# Nanobody variants against an EthD domain-containing protein

Target, an EthD domain-containing protein from Hypocreales: MSYVVTVLYPHREGATFDHKYYLDKHMPLVDRHWKPAGLQKWEIVDFDFSADGKAPQFSVAAVLTWKDEESSKAALAGPGGAEIVGDIVKFSSEQPIIIAGRLAATG

Starting nanobody (VHH): QVQLVETGGGLVQAGGSLRLSCAASGNISGLIVMGWYRQAPGKQRELVAAITRNGFPIYADSVQGRFTISRDNAKNAVYLQMNSLTPEDTAVYFCNAYILRSSPGAILEGYWGQGTQVTVSS

This is the structural model for those sequences.
């Protein structure tokens, strides 16, 4: 059963996010290490709208679809995990929030 | 509250060796990666070596083959064996830890030690 991990980078005044580094360097690094470990796809969302008219609470999300829950939960402790985690400081001033769950439905 | 305590820094002649130690204490449930960064005067802090809880290491190209990172899960400690040191290795070495807090909206939290000076004389 597919398992979806969403990595959310907080939006706040003074926060920085280097989109070019993220797409050109970080995501290829993620792809190289985590595709063999069960990552099936990744999608990046740049948030620019909140329905309440306020600035979005998050600036960027990475939506990571994994083959199963076990693979997704083992990834950070597995091969490449230290490199991927240590790379965050190169593109984000903010620590991410990570939420995850089973893929319940598609349309 | 997380504390990282580094030991083992000092002055050594080129070609020599040092072993750095770092122990994590406090609220360390979810500790998943520990490692070492270094910062020389006027330079950016750079990764030296890091290792996951399951024992998967990474090394900067500049230290590959000379440095070895290891870990002791029972002590929540990480060690950096530094061999064949050169003056280019002179820097403040910082212990680093990443902890994944297991709660709704889990947060990946990074923590740093105070640093230990390594000086390699020629």
């Amino acid at each position: 059963m597919s398992y979806v991990v969403t990595v959310l980078y907080p939006h706040r005044e003074g926060a920085t996010f280097d989109h070019k580094y993220y797409l050109d360097k970080h995501m290829p690094l993620v792809d190289r290490h985590w595709k063999p470990a069960g990552l099936q796809k990744w999608e990046i969302v740049d948030f620019d709208f909140s329905a309440d008219g306020k600035a979005p609470q998050f600036s960027v999300a990475a939506v990571l679809t994994w083959k199963d829950e076990e693979s997704s939960k083992a990834a950070l402790a597995g091969p490449g995990g230290a490199e991927i985690v240590g790379d965050i400081v190169k593109f984000s001033s903010e620590q991410p929030i990570i939420i995850a769950g089973r893929l319940a439905a598609t349309g | 509250q997380v504390q990282l305590v580094e030991t083992g820094g000092g002055l050594v002649q080129a070609g020599g060796s040092l072993r750095l130690s770092c122990a994590a204490s406090g609220n360390i449930s979810g500790l998943i990666v520990m490692g070492w960064y270094r910062q020389a005067p006027g330079k950016q802090r750079e990764l030296v070596a890091a290792i996951t809880r399951n024992g998967f290491p990474i090394y900067a190209d500049s230290v590959q083959g000379r440095f070895t990172i290891s870990r002791d899960n029972a002590k929540n400690a990480v060690y950096l064996q530094m061999n064949s040191l050169t003056p280019e290795d002179t820097a403040v070495y910082f212990c680093n830890a990443y902890i994944l807090r297991s709660s709704p909206g889990a947060i990946l939290e990074g923590y740093w030690g105070q640093g230990t000076q390594v000086t390699v004389s020629s």

The modeled site had two parts. Binder CDR1, CDR2, Tyr37 and Tyr98 met a largely helical stretch of the target from Leu76 to Gly86, including a loop at Gly78 and Pro79. The binder's CDR3 also made backbone hydrogen bonds to target Pro96 and Ile98, where a loop runs into a strand.

Residues are numbered sequentially along each chain, not by an antibody scheme. Each variant was built on and compared with the parent, the best design up to that point. The structures were computed rather than measured, so every effect on binding is a prediction.

## 1. N54T and F56N

Together, these CDR2 substitutions were predicted to impair binding. Thr54 hydrogen-bonded to the backbone of target Ala77, which Asn54 had rested against. However, Phe56 had covered target Gly78 and Pro79, whereas Asn56 reached only the proline, and the pose shifted. Losing the ring may have outweighed the new bond.

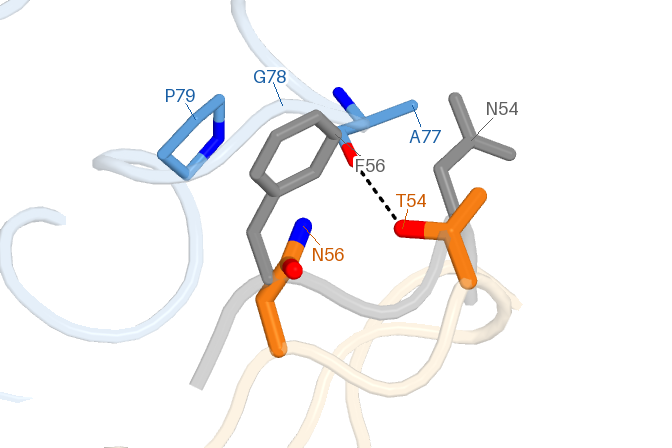
N54T and F56N beside target Ala77, Gly78 and Pro79, with old side chains gray, new ones orange and target residues blue. Here and below, any dashes link polar atoms that lie close in one sampled model; some don't hold up in repeat predictions, and the text doesn't count them.

## 2. Y98F

Computed binding went up with Y98F in CDR3. Tyr98 had lain against target Val85; Phe98 kept that contact and added Gly86. This nonpolar patch probably suited a ring without a hydroxyl, which is costly to bury unpaired. The variant became the parent.

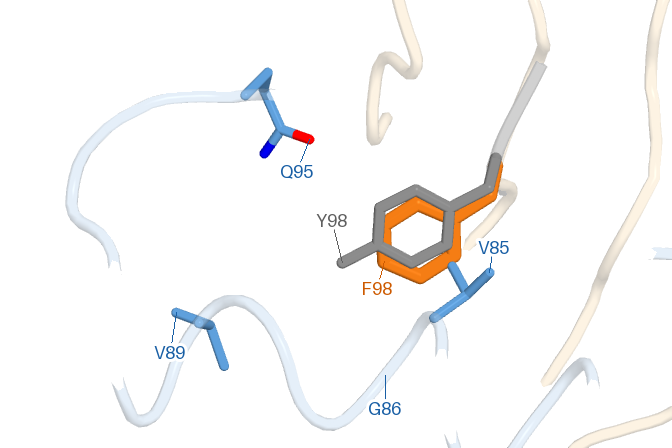
Y98F with target Val85, Gly86, Val89 and Gln95.

## 3. A50Y

A50Y in CDR2 made the nanobody far less likely to bind, by the model. Ala50 had just grazed target Ala82, and the tyrosine variant could not be placed reliably. There was probably too little room for a ring against the helix.

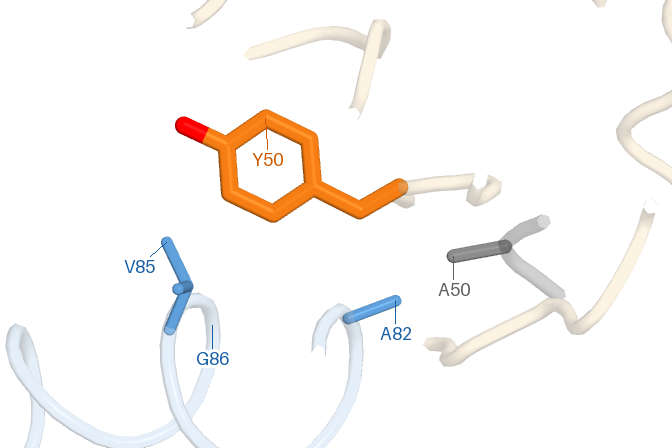
A50Y near target Ala82, Val85 and Gly86.

## 4. A106I and G110S

This CDR3 pair was predicted to be harmful. Ile106 met target Tyr3, Lys73 and Ala100 but lacked Ala106's backbone bond to target Ile98. Ser110 hydrogen-bonded to target Gln95, which glycine had only brushed. The pose shifted and binder Leu108 lost its backbone bond to target Pro96, suggesting that the new contacts did not repay the disrupted backbone pairing.

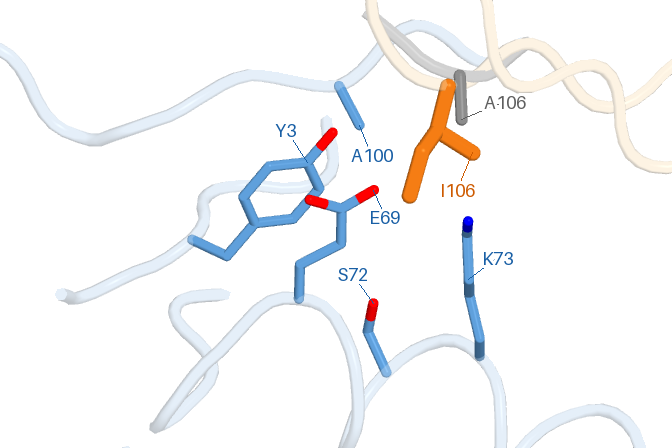
A106I with target Tyr3, Lys73 and Ala100, the old binder laid onto the new pose.

## 5. N54Q and L100V

Computed binding fell sharply with N54Q and L100V. The longer Gln54 only skimmed target Ala77 and Gly78, giving up asparagine's closer fit on Ala77. In CDR3, Leu100 had lightly touched target Leu76 and Ile98; Val100 brushed only Leu76. The shifted pose gained framework contacts but lost binder Ala106's bond to target Ile98. Either substitution could have been responsible.

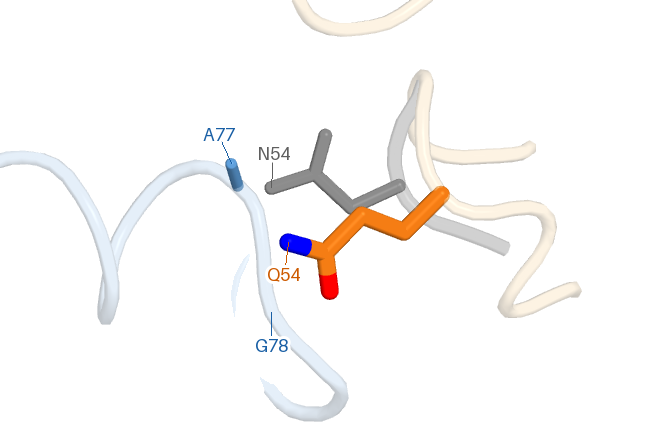
N54Q beside target Ala77 and Gly78.

## 6. V33W and L108T

The model predicted these substitutions to be very harmful. In CDR1, Trp33 extended valine's contact with target Ala82 to Gly81 and Val85, but the pose shifted and binder Thr52 lost its hydrogen bond to target Ala77. Thr108 touched target Ile98 while giving up leucine's contacts with Val85 and Pro96, including the backbone bond. The bulky indole may have displaced CDR2, though its effect was not isolated.

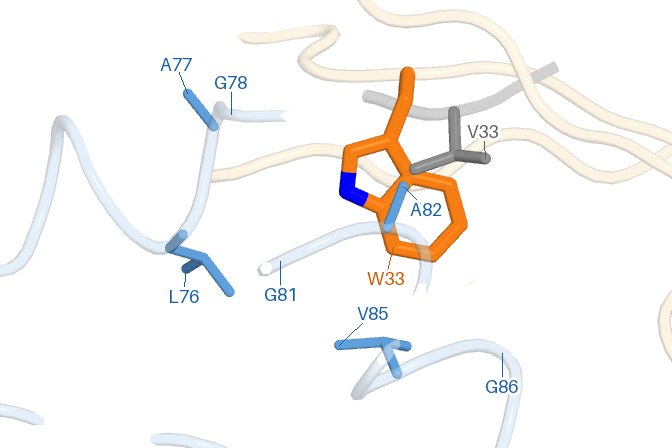
V33W with target Ala77, Gly81, Ala82 and Val85.

## 7. I107L and E109D

With I107L and E109D in CDR3, computed binding went down. Ile107 had been loosely near target Pro96 and Ile97; Leu107 lay against target Ile99 and made a backbone bond to Ile98, which binder Ala106 lost. Asp109, like glutamate, hardly engaged target Gln95. Binder Phe98 and Leu108 also lost helix contacts, so the rearrangement may have cost more than it gained.

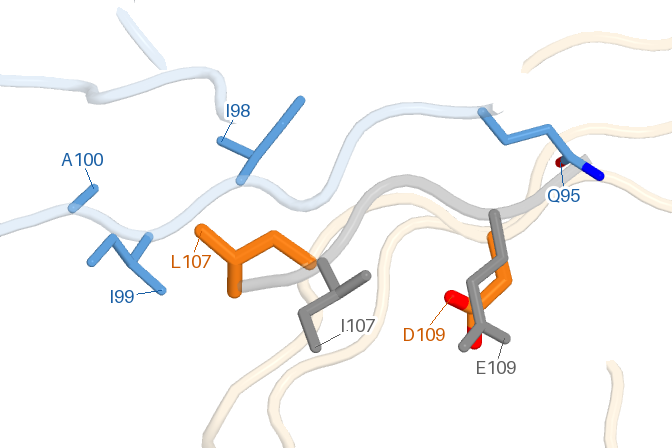
I107L and E109D with target Gln95, Ile98 and Ile99, the old binder laid onto the new pose.

## 8. A106L

A106L was predicted to impair binding severely. Ala106 had paired with the backbone of target Ile98, whereas the leucine variant had no dependable placement. A branched side chain may have fitted poorly beside the strand, consistent with the bond lost by Ile106.

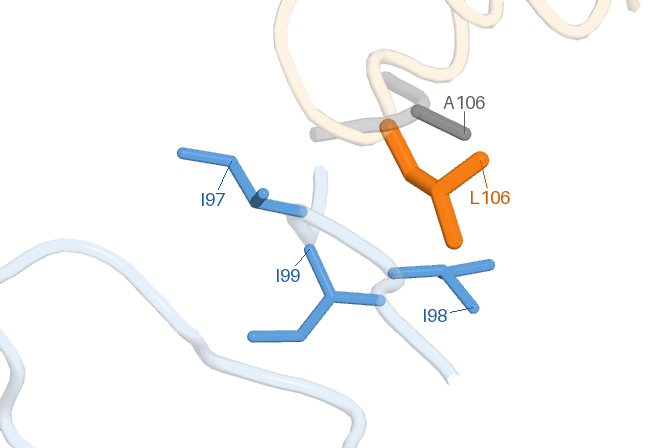
A106L near target Ile97, Ile98 and Ile99, the variant laid onto the earlier design's pose.

## 9. F56Y

F56Y left the nanobody less likely to bind, by the model. Both rings covered target Gly78 and Pro79, so the contacts did not explain the decline. The added hydroxyl may simply have had nothing to offer this nonpolar loop.

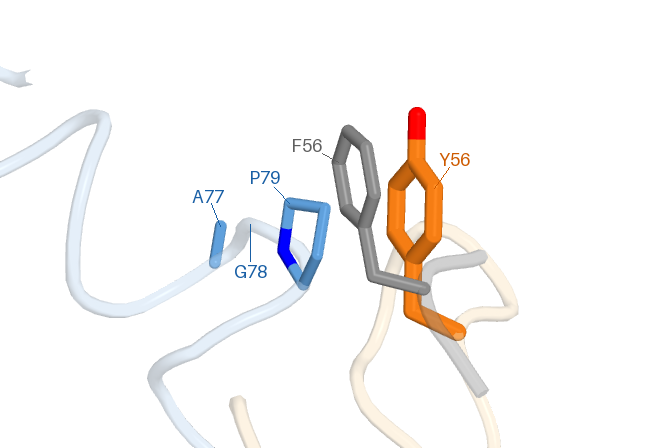
F56Y with target Ala77, Gly78 and Pro79.

## 10. N54D and I58V

These CDR2 substitutions were predicted to improve binding. Asp54 stayed against target Ala77, and the shorter Val58 retained isoleucine's contacts with target Ala82 and Glu83. As the pose shifted, binder Tyr37 reached target Val89, Leu47 reached Gly86, and Ile32 met Ala77. This seating may have offset lost CDR3 contacts, including Ala106's bond to target Ile98. Neither substitution could be credited alone, and both were carried forward.

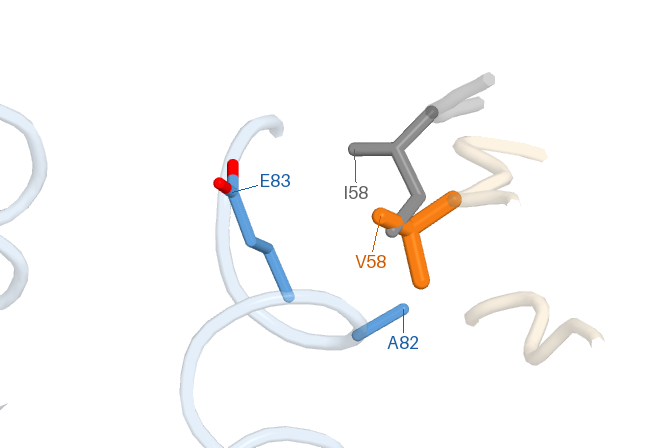
I58V beside target Ala82 and Glu83.

## 11. T52R

Computed binding dropped steeply with T52R. In CDR2, Thr52 had nestled among target Ala77, Gly81 and Ala82 while hydrogen-bonding to the Ala77 backbone. The arginine variant had no reliable pose, suggesting that a long, charged side chain could not reproduce that compact fit.

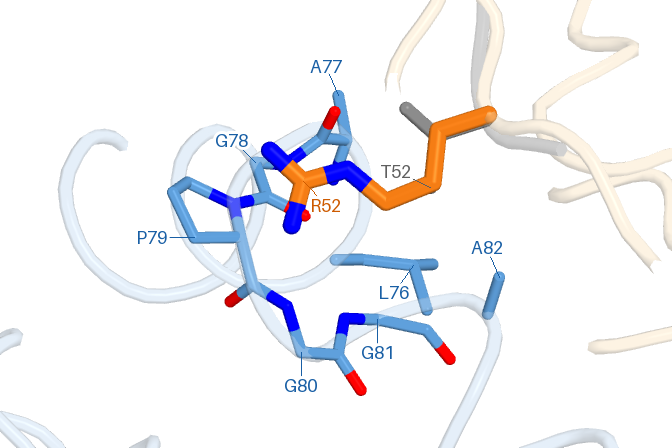
T52R near target Ala77, Gly81 and Ala82, the variant laid onto the earlier design's pose.

## 12. V58L

V58L was predicted to be strongly harmful. Leucine still met target Ala82 and Glu83, but the framework contacts from binder Tyr37 to target Val89 and Leu47 to Gly86 disappeared. Valine and isoleucine both branch next to the backbone; leucine branches farther out and may have held the helix away.

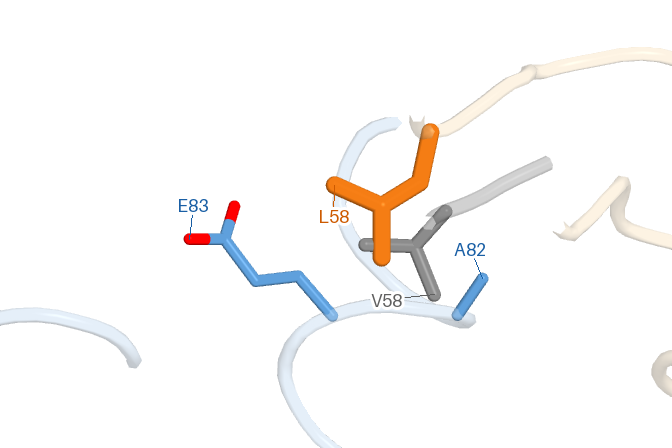
V58L beside target Ala82 and Glu83.

## 13. I107L

On its own, I107L lowered computed binding. In this parent, either side chain made only glancing contact with target Ile98 and Ile99, but with leucine, neighboring binder Leu108 lost its backbone bond to target Ile98. Isoleucine's preference for an extended backbone may have helped align CDR3 with the strand.

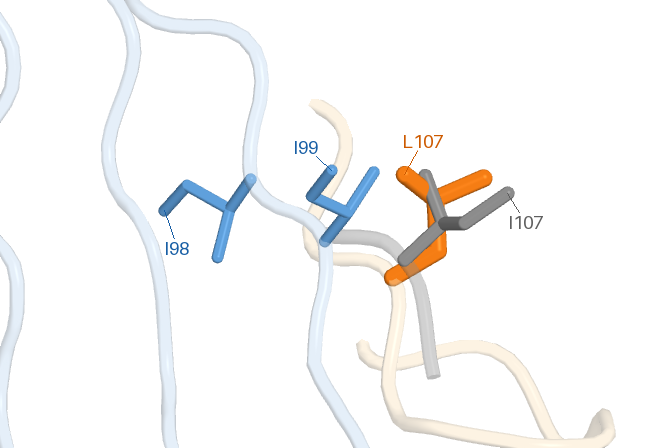
I107L with target Ile98 and Ile99.

## 14. F56Y and A106M

The model judged this variant less likely to bind. Tyr56 kept phenylalanine's contacts with target Gly78 and Pro79. Ala106's backbone had bonded to target Ala100 in this parent; Met106 instead bonded to and leaned against target Ile98. A larger, unbranched residue could thus be placed here, but since F56Y alone had been unfavorable, methionine's own effect remained unclear.

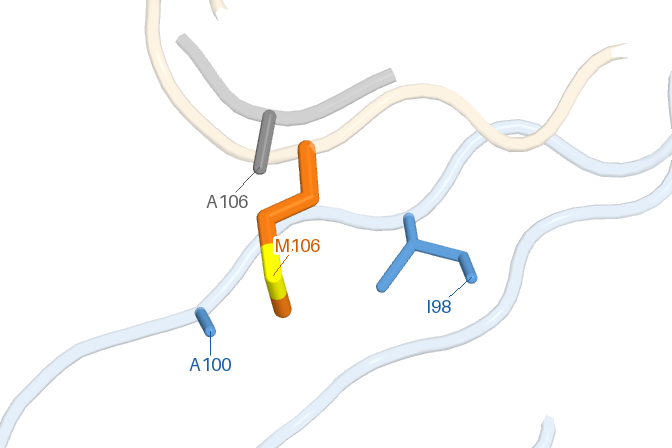
A106M with target Ile98 and Ala100, the old binder laid onto the new pose.

## 15. F56D

F56D was predicted to impair binding greatly. The ring's contacts with target Gly78 and Pro79 vanished, and the nanobody adopted a different pose, with Asp56 forming a salt bridge to target Lys90. That ion pair apparently could not replace the nonpolar cover over the loop.

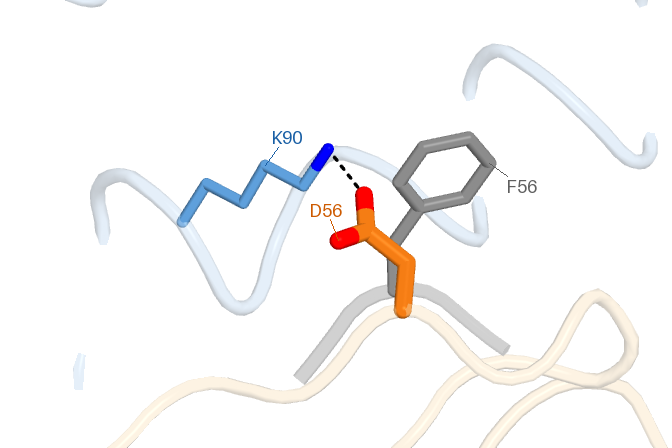
F56D with target Lys90, the old binder laid onto the new pose.

## 16. I32Q and F56M

Computed binding went far down with this pair. In CDR1, Ile32 had touched target Leu76 and Ala77, while the polar Gln32 kept only Leu76. Met56 still reached target Gly78 and Pro79, but without a flat, rigid ring. Either change could have weakened the nonpolar fit.

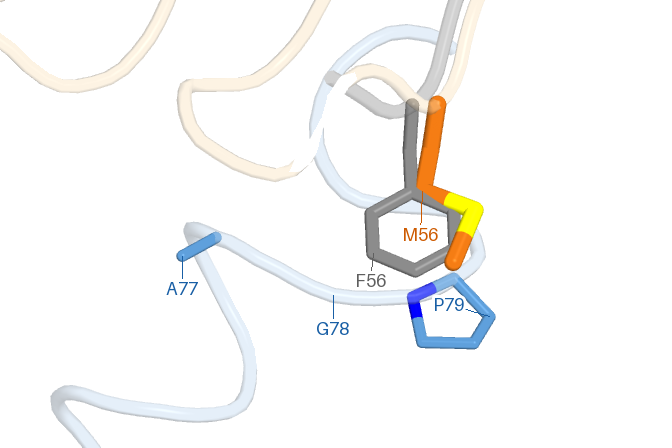
F56M with target Ala77, Gly78 and Pro79.

## 17. E109R

E109R in CDR3 was predicted to be helpful. Glu109 had no consistent target contact, whereas Arg109 lay against target Ile97, probably through the aliphatic part of its side chain; no salt bridge appeared. Binder Val33, Tyr37 and Ala50 gained contacts with target Val85, Gly86 and Ala82, respectively, although others were lost, including binder Ala106's bond to target Ala100. This variant became the parent.

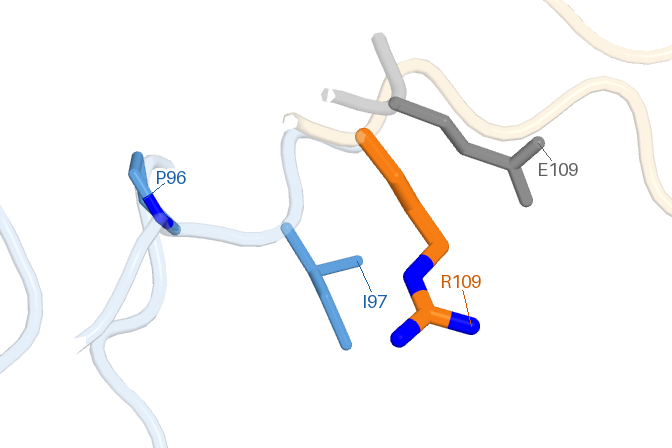
E109R beside target Pro96 and Ile97.

## 18. F56Y and L108R

These substitutions together reduced computed binding. Tyr56 again covered target Gly78 and Pro79, and Arg108 preserved leucine's backbone bond and contact with target Ile98. However, binder Ala50 lost target Ala82, and Arg53 and Asp54 lost their hold on target Ala77. CDR2 appeared to loosen, but Arg108's share could not be separated from that of F56Y.

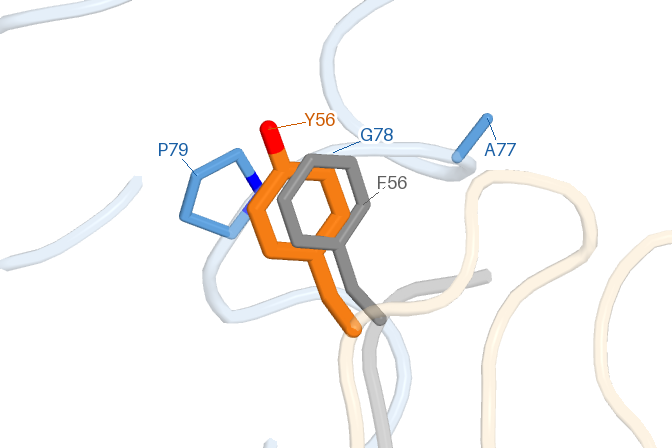
F56Y with target Ala77, Gly78 and Pro79.

## 19. T52D

With T52D, the nanobody was much less likely to bind, by the model. Asp52 lost threonine's hydrogen bond to target Ala77 and only skirted the surrounding residues; binder Arg53 and Asp54 also let go of Ala77. Threonine's hydroxyl can donate to a backbone carbonyl, which a charged carboxylate cannot. As with arginine, burying a charge here was probably costly.

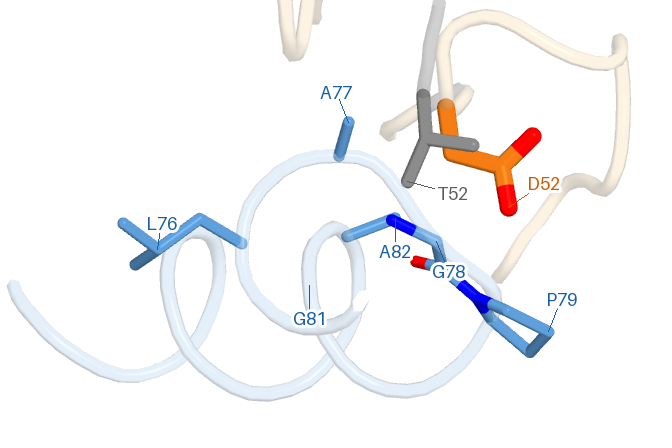
T52D with target Ala77, Gly78, Pro79 and Ala82.

## The resulting design and what the target favors

The best design was variant 17, carrying N54D, I58V, Y98F and E109R. Its modeled interface was confident, and it was predicted to bind far better than the starting nanobody.

Final sequence: QVQLVETGGGLVQAGGSLRLSCAASGNISGLIVMGWYRQAPGKQRELVAAITRDGFPVYADSVQGRFTISRDNAKNAVYLQMNSLTPEDTAVYFCNAFILRSSPGAILRGYWGQGTQVTVSS

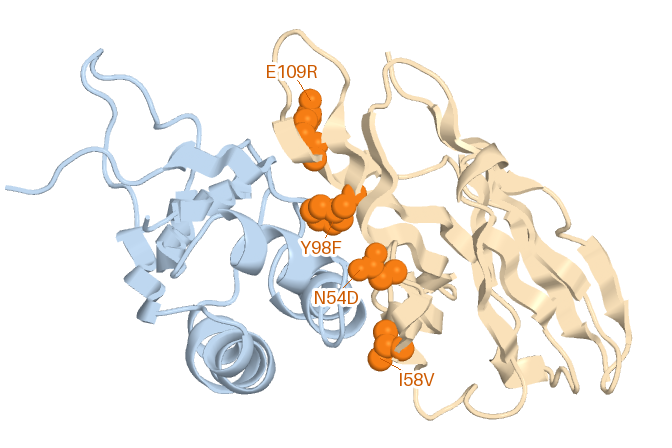
The whole final complex, with the target pale blue, the binder pale orange and side chains that differ from the start as orange spheres.

The predictions favored a close, mostly nonpolar fit over the target's helical face. Binder Thr52 supplied a small side chain and a hydrogen bond at target Ala77, while Phe56 covered target Gly78 and Pro79 better than any replacement tried. Compact residues suited the surface around target Ala82: binder Ala50, Val58 (introduced with Asp54) and probably Val33. Binder Phe98 offered a hydroxyl-free ring, which finally spanned target Val85, Ile88, Gln95, Pro96 and Ile98, with framework Tyr37, Leu47 and Trp112 extending the interface.

Along the target strand, the predictions favored backbone pairing between binder Leu108 and target Ile98, flanked by binder Ile107 against target Ile99 and the long Arg109 against target Ile97.

They disfavored bulk at binder position 50, charge at 52, polar groups at 56, and leucine at 58, 106 or 107. A new hydrogen bond or salt bridge brought no predicted gain in the variants that also disturbed the helix contacts or strand pairing.